Q: How can an antibody grip a surface where glycines expose bare backbone and hydrophobic patches lie among charged side chains? That is the problem on this thioesterase from Planctomycetia.

The target sequence is MGFEVDAGGIGEARVSLNCGSHLHNPMQRVHGGAIAALADAAMGIAFGRTLLDNEDFSTIEMKVNYLRPVKDGVITAEASVLERGLRIGFVECTIRNAKGKRVATGTCTCTVISN

The starting Fv is VH: DVQLQESGPSLVKPSQTLSLTCSVTGDSISSRFWSWIRKFPGNRLEYMGYVFNEEFPRYNPSLKSRISITRDTSKNQYYLDLNSVTTEDTATYYCANGNPDYWGQGTLVTVSA VL: DIVLTQSPATLSVTPGNSVSLSCRASQSIGKFLHWYQQKSHESPRLLIKYTSESVSGIPSRFSGSGSGTDFTLSINSVETEDFGMYFCQQSQSKIATFGGGTKLEIK

A model of the two together, with the target as the first chain:
């Protein structure tokens, strides 16, 4: 998919995608699936960096709100872990275009799997 | 504007437990990752570990059975306990956020008989 | 463990000249390399994050480059306030590690 991890830390991630025609739907706009995949990647990396050595995770639910169409150019997802409980995590994400305009928001619920 | 300040003893005897407090102002500690980092004589830095909430500390494997990092959200403080110290634990101890871009001023702790 | 090797250990420079400091990682760390400055009796100060990203309040004469295993901090036109210790730090692993440092001193 061409995601680039620009930044990451404990409970945080920034991931970008350079959008072009290879990601377009028939209306020559970036597919919502690609935007959702970017959100999922950013939120997953942010949450994954909170795991202990004996832990893994799965995403239970993800919601994406599509706020602006994307034609081309770089979009950047910034994700932050909002809650990290023993079994359940909650992560948020905002995706912006190169002008800083919000093109999508996302949230997810993650479950912690102990090994 | 986040500020961190270390406090605790400046001298500890070998085999005792080193206990330090980090007081945080300008932010709540309940939703962030907070760390301890130390600098040895000779300028070597060691990331000791971090805590997010009471159940999820992560420790440097070199310290694992000796270190405990805990917090008290009602006081907006977090703590370092390092057990069974030796003279090799003499260092300047810093508190910092987990992705350490702001640091306390540091406190020198000497371990000596 | 990911080991960071900084070179040279000491770098003597006349103010006004430019220098480059090296940090080498024992395995690939992508872009997850950060640079700190520490002057005597001060806390470390973040200069560059994620290899090349600028940090607010840091003079533009500081810049970073590299990827994978080889990283460079560049200081264009060194000023007298720049003398001190410089450390690299990796964040690829969940427990960070630091390089051994480079001392920048007046020639």
């Amino acid at each position: 998919m061409g995601f680039e991890v620009d930044a990451g830390g404990i409970g945080e991630a920034r991931v970008s995608l350079n959008c072009g025609s290879h990601l377009h739907n028939p209306m020559q706009r970036v597919h919502g699936g690609a935007i959702a995949a970017l959100a999922d990647a950013a939120m997953g990396i942010a949450f994954g960096r909170t795991l202990l050595d004996n832990e893994d995770f799965s995403t239970i639910e993800m919601k994406v709100n599509y706020l602006r169409p994307v034609k081309d150019g770089v979009i950047t997802a910034e994700a932050s872990v909002l809650e990290r409980g023993l079994r359940i995590g909650f992560v948020e994400c905002t995706i912006r275009n190169a002008k800083g305009k919000r093109v999508a928001t996302g949230t997810c619920t993650c479950t912690v799997i102990s090994n | 504007d986040v500020q961190l300040q270390e406090s605790g003893p400046s001298l500890v005897k070998p085999s005792q437990t080193l206990s330090l407090t980090c007081s945080v102002t300008g932010d709540s500690i309940s939703s962030r990752f907070w760390s301890w980092i130390r600098k040895f004589p000779g300028n070597r830095l060691e990331y000791m570990g971090y805590v997010f909430n009471e159940e999820f500390p992560r420790y440097n494997p070199s310290l694992k059975s000796r270190i405990s990092i805990t917090r008290d959200t009602s006081k907006n403080q977090y703590y370092l306990d390092l057990n069974s110290v030796t003279t090799e634990d003499t260092a300047t101890y810093y508190c910092a956020n987990g992705n350490p871009d702001y640091w306390g001023q540091g406190t020198l702790v000497t371990v000596s008989a | 463990d990911i080991v960071l090797t900084q070179s040279p250990a000491t770098l003597s420079v006349t103010p006004g000249n430019s220098v480059s400091l090296s940090c080498r990682a024992s395995q690939s760390i992508g872009k997850f390399l950060h640079w700190y400055q520490q002057k005597s009796h001060e806390s470390p100060r973040l200069l560059i994050k994620y290899t090349s990203e600028s940090v607010s309040g840091i003079p533009s004469r500081f810049s970073g480059s590299g990827s994978g295993t080889d990283f460079t901090l560049s200081i264009n036109s060194v000023e007298t306030e720049d003398f001190g210790m410089y450390f690299c730090q990796q964040s690829q692993s969940k427990i960070a590690t630091f390089g051994g440092g480079t001392k920048l001193e007046i020639k």

A: It must pair polar groups while covering the nonpolar ones. All structures and binding effects here are predicted, not measured. Numbering is sequential along each chain; binder residues are marked VH or VL, and the rest are the target's.

Q: What happens with VH Phe52 to Leu and VH Asn53 to Asp?

A: Predicted affinity is lower. Leucine still rests against Arg84, but aspartate loses asparagine's hydrogen bond to that residue's backbone, perhaps because it cannot donate one.

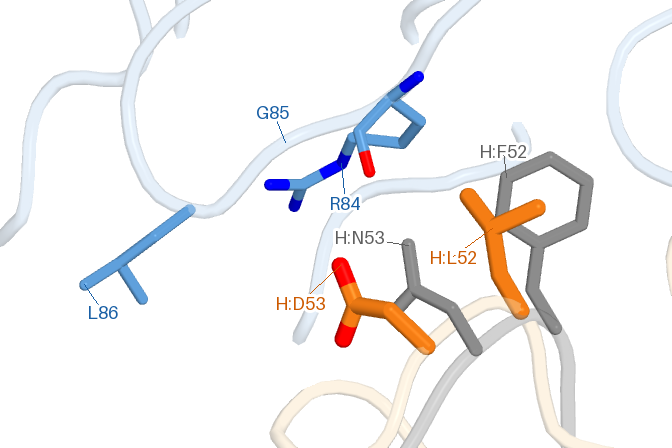
VH Phe52 to Leu and VH Asn53 to Asp near Arg84, Gly85 and Leu86, with old side chains gray, new ones orange and the target blue. These views use one predicted model apiece and draw its polar contacts as dashes; some don't hold up in repeat predictions, and the text doesn't count them.

Q: And VH Pro57 to Thr, VH Asn99 to Leu and VH Pro100 to Leu?

A: A large predicted loss, with no reliable binding geometry. Neither proline had a stable contact, but VH Asn99 touched Gly9 and Ile10 and hydrogen-bonded to the Ile10 backbone, which a leucine side chain cannot do. Blame could be shared.

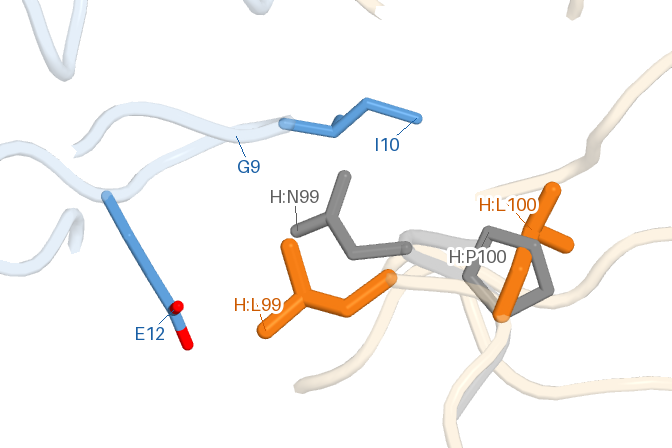
VH Asn99 to Leu and VH Pro100 to Leu, overlaid on the earlier pose beside Gly9, Ile10 and Glu12.

Q: What about VH Tyr50 to Lys, VH Arg58 to Leu and VL Tyr50 to Arg?

A: This is predicted to be severely damaging, and the model cannot place the antibody confidently. The tyrosines covered Ile10, Ala7 and Gly8, surfaces probably ill suited to charges. The side chains that bonded to the Gly8 and Leu51 backbones are also replaced.

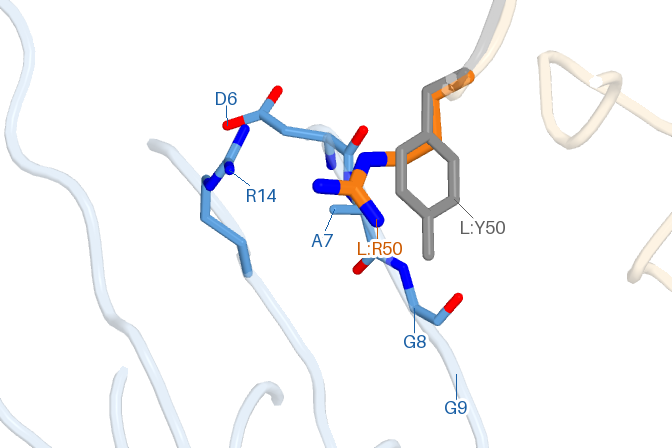
VL Tyr50 to Arg, overlaid on the earlier pose near Ala7, Gly8 and Arg14.

Q: How do VH Ser31 to Gly and VL Ser91 to Asn fare?

A: They give a predicted gain, and this design becomes the current lead. VL Asn91 keeps its main-chain bond to Arg49 and adds a hydrogen bond to the Gly8 backbone, plausibly through its longer reach. VH Gly31 only grazes Val81 and Leu82, while VH Asn99 loses its Gly9 contact and Ile10 bond.

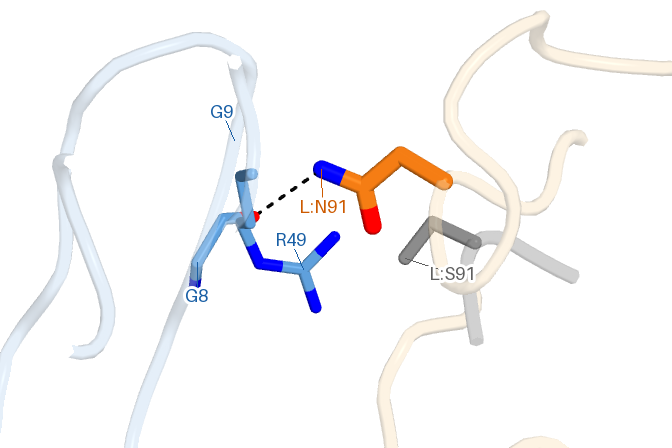
VL Ser91 to Asn beside Gly8, Gly9 and Arg49.

Q: What of VH Phe33 to Leu with VH Arg58 to His?

A: The pair is computed to be unfavorable. Phenylalanine spanned Ile10, Gly11 and Thr50, whereas the smaller leucine reaches only Ile10. Histidine stays against Leu52 but lacks arginine's bond to the Leu51 backbone.

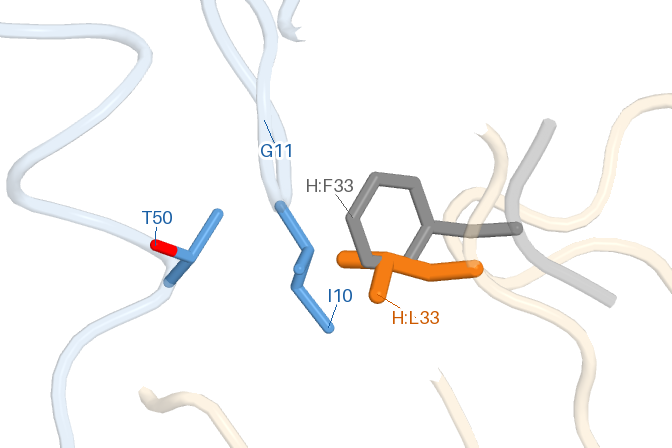
VH Phe33 to Leu beside Ile10, Gly11 and Thr50.

Q: And VH Arg58 to Tyr with VL Lys31 to Tyr?

A: Predicted affinity is lower. VH Tyr58 trades the Leu51 bond and Leu52 packing for a hydrogen bond to Asp53. Uncharged VL Tyr31 gives up the salt bridge that lysine makes with Asp6 in the current lead.

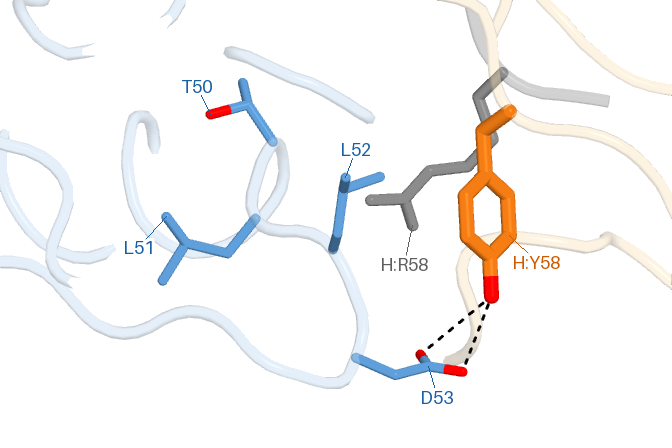
VH Arg58 to Tyr near Leu51, Leu52 and Asp53.

Q: What comes of VH Arg32 to Lys, VH Phe56 to His and VH Pro57 to Gln?

A: A large predicted gain makes this the current lead. Histidine preserves phenylalanine's packing on Thr50, Leu52 and Arg84, and its polar ring adds a hydrogen bond to the Thr50 backbone. VH Lys32 makes no lasting contact, and VH Gln57 just brushes Leu52. Nearby, VH Glu55 gains a bond to the Leu86 backbone and VH Arg58 one to the Arg49 backbone. The loop may settle better, but no single substitution can be credited.

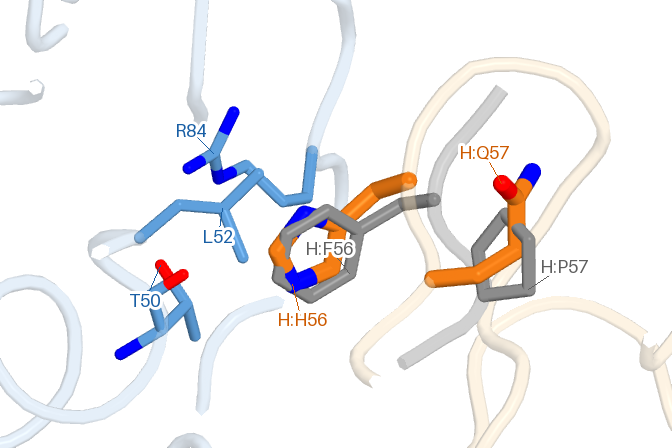
VH Phe56 to His and VH Pro57 to Gln near Thr50, Leu52 and Arg84.

Q: How about VH Phe52 to Tyr and VL Glu53 to Tyr?

A: Together they bring a predicted loss. VH Tyr52 retains packing on Glu83 and Arg84 and adds a bond to the Leu82 backbone. VL Tyr53, however, forfeits the salt bridge to Arg14, the likelier cost.

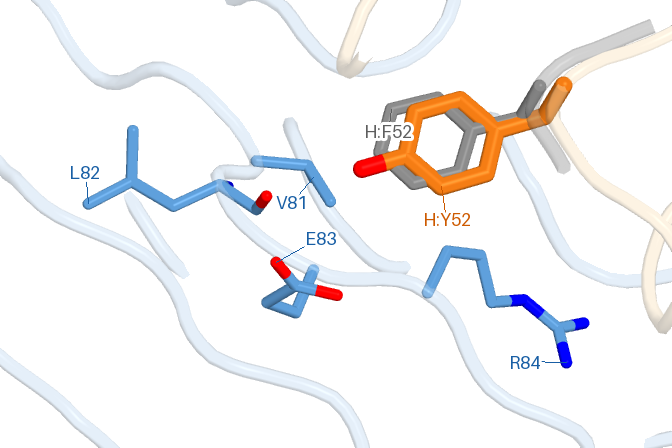
VH Phe52 to Tyr beside Leu82, Glu83 and Arg84.

Q: And VH Phe52 to His, VH Asp101 to Glu and VL Ala96 to Pro?

A: These are predicted to be tolerated, and the current lead stands. Histidine packs as phenylalanine did and bonds to the Arg84 backbone, while the other two positions stay clear of the target. The contacts don't explain why the extra bond brings no gain.

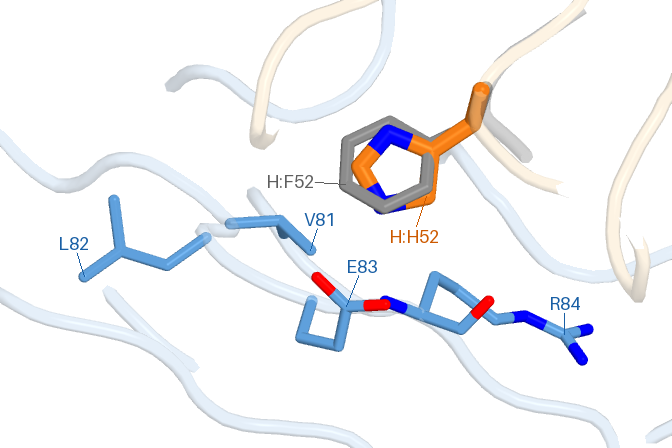
VH Phe52 to His beside Glu83 and Arg84.

Q: What do VH Arg58 to Phe and VL Lys31 to Pro do?

A: Predicted affinity is about unchanged, so the current lead is kept. Phenylalanine still covers Leu52, but arginine's bonds to the Arg49, Thr50 and Leu51 backbones vanish, as does lysine's Asp6 salt bridge. Why this costs so little is unclear, but neither original residue seems indispensable.

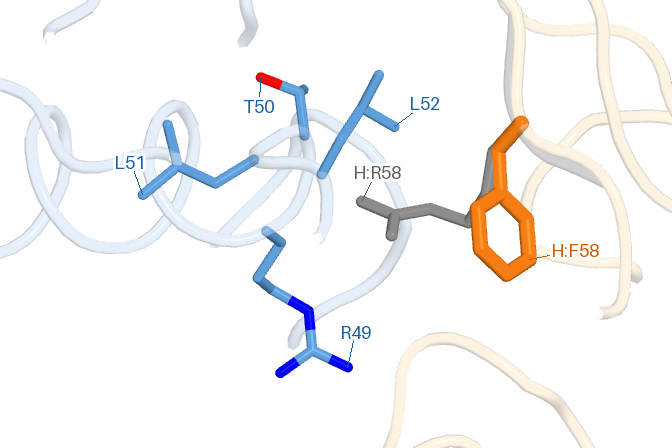
VH Arg58 to Phe near Arg49, Thr50, Leu51 and Leu52.

Q: What about VL Tyr50 to Ala with VL Lys94 to Leu?

A: This design is computed to be strongly unfavorable. Alanine still touches Ala7 but loses the Gly8 backbone bond. Leucine finds Ile10 and Thr50, yet cannot replace lysine's bonds to the Gly48 and Leu51 backbones. Nonpolar contact apparently compensates poorly here.

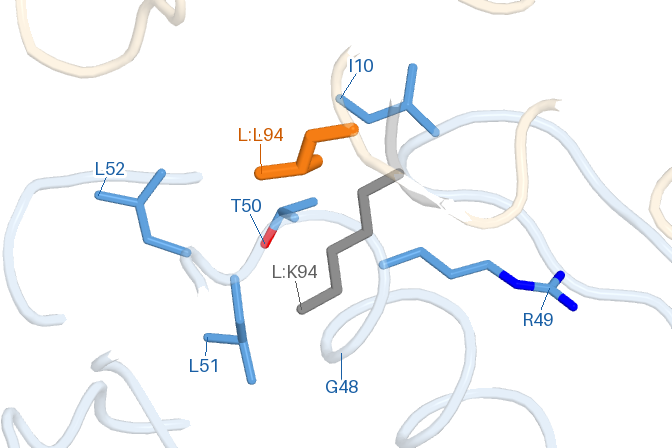
VL Lys94 to Leu near Ile10, Gly48, Thr50 and Leu51.

Q: And VH Arg58 to Gln with VL Glu53 to Phe?

A: They are predicted to be damaging. Glutamine keeps only the Leu52 packing, and phenylalanine cannot form the Arg14 salt bridge. VL Lys31 also loses Asp6. A second predicted loss with an aromatic at VL 53 suggests that its charge matters.

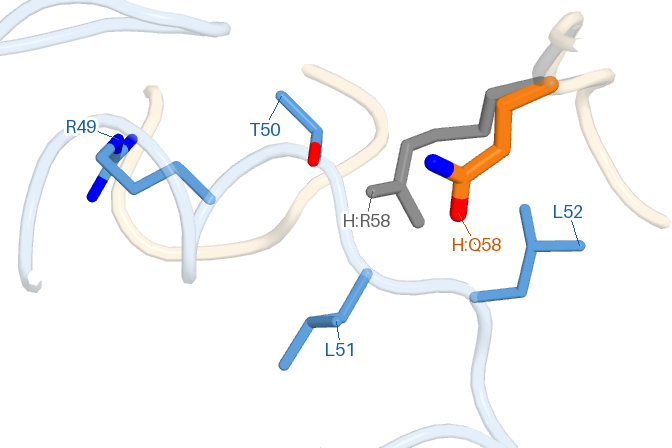
VH Arg58 to Gln near Arg49, Thr50, Leu51 and Leu52.

Q: How do VH Pro100 to Leu and VL Lys94 to Arg turn out?

A: The pair is predicted to be advantageous and becomes the current lead. Where lysine bonded to the Gly48 and Leu51 backbones, arginine's broader charged group bonds to those of Leu51 and Leu52 and forms a salt bridge with Asp53. VH Leu100 has no persistent contact, but it could contribute indirectly, since neighboring VH Asn99 now packs on Gly9 and Ile10.

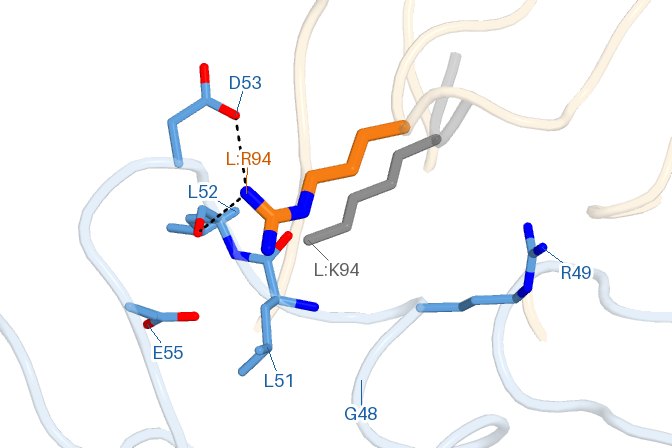
VL Lys94 to Arg near Gly48, Leu51, Leu52 and Asp53.

Q: What happens with VH Arg58 to Trp and VH Asn99 to Tyr?

A: There is a predicted loss. Tryptophan lies against Leu52 without arginine's backbone bonds. Tyrosine keeps a hydrogen bond to Glu12 but abandons Gly9 and Ile10, perhaps because it is too bulky to sit there.

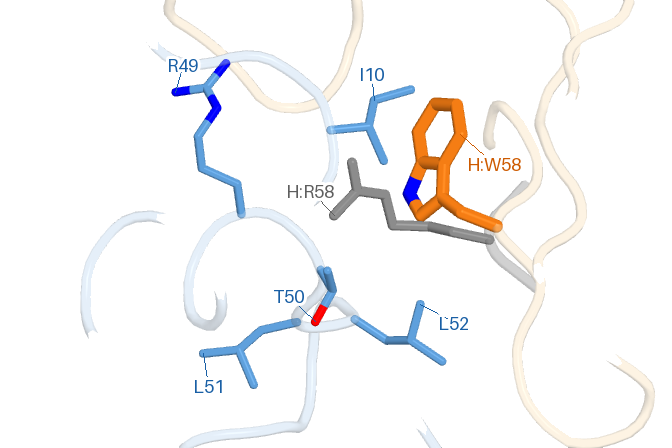
VH Arg58 to Trp near Arg49, Leu51 and Leu52.

Q: And VH Phe52 to Tyr with VL Gln92 to Ile?

A: Predicted affinity holds about level, leaving the current lead in place. Tyrosine again adds the Leu82 backbone bond, and VL Ile92 bonds through its main chain to Arg49, which glutamine scarcely reached. VL Lys31 loses a salt bridge to Glu4, however, and VL Phe32 loses contact with Arg49. This result supports VL Tyr53 as the culprit in the earlier pairing with VH Tyr52.

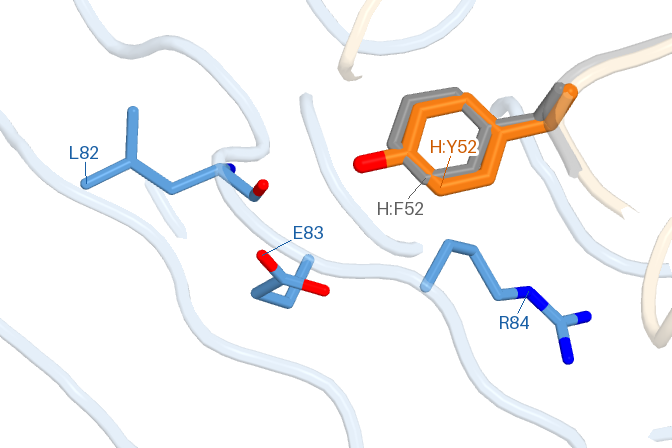
VH Phe52 to Tyr beside Leu82, Glu83 and Arg84.

Q: Which design is best overall?

A: The one carrying VH Gly31, Lys32, His56, Gln57 and Leu100 with VL Asn91 and Arg94. Its predicted affinity is much higher than the starting design's, and its interface is modelled confidently.

Its sequence is VH: DVQLQESGPSLVKPSQTLSLTCSVTGDSISGKFWSWIRKFPGNRLEYMGYVFNEEHQRYNPSLKSRISITRDTSKNQYYLDLNSVTTEDTATYYCANGNLDYWGQGTLVTVSA VL: DIVLTQSPATLSVTPGNSVSLSCRASQSIGKFLHWYQQKSHESPRLLIKYTSESVSGIPSRFSGSGSGTDFTLSINSVETEDFGMYFCQQNQSRIATFGGGTKLEIK

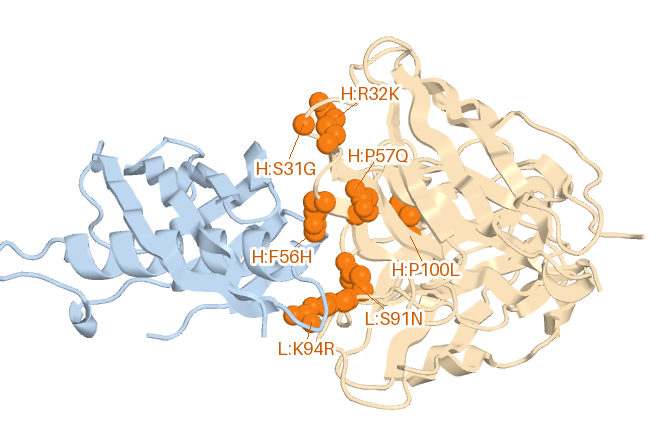
The final complex, with the target pale blue, the binder pale orange and side chains that differ from the start as orange spheres.

Q: What does this target want from a binder?

A: The predictions favor hydrogen-bond partners for its exposed backbone: VL Tyr50 and VL Asn91 at Gly8, VH Asn99 at Ile10, VH His56 at Thr50, VH Asn53 at Arg84 and VL Arg94 at Leu51 and Leu52. They also favor aromatic cover over Ile10 from VH Phe33 and VH Tyr50, and complementary charges, with VL Glu53 facing Arg14 and VL Arg94 facing Asp53.

VH 52 appears to accept several aromatic rings. At VH 58, no design lacking arginine improves, though one with phenylalanine holds level. Since substitutions come in groups, these assignments are inferences, but the predictions argue against shrinking the aromatics over Ala7 to Gly11, removing the charge opposite Arg14, or placing hydrophobic side chains at VH 99 and VL 94.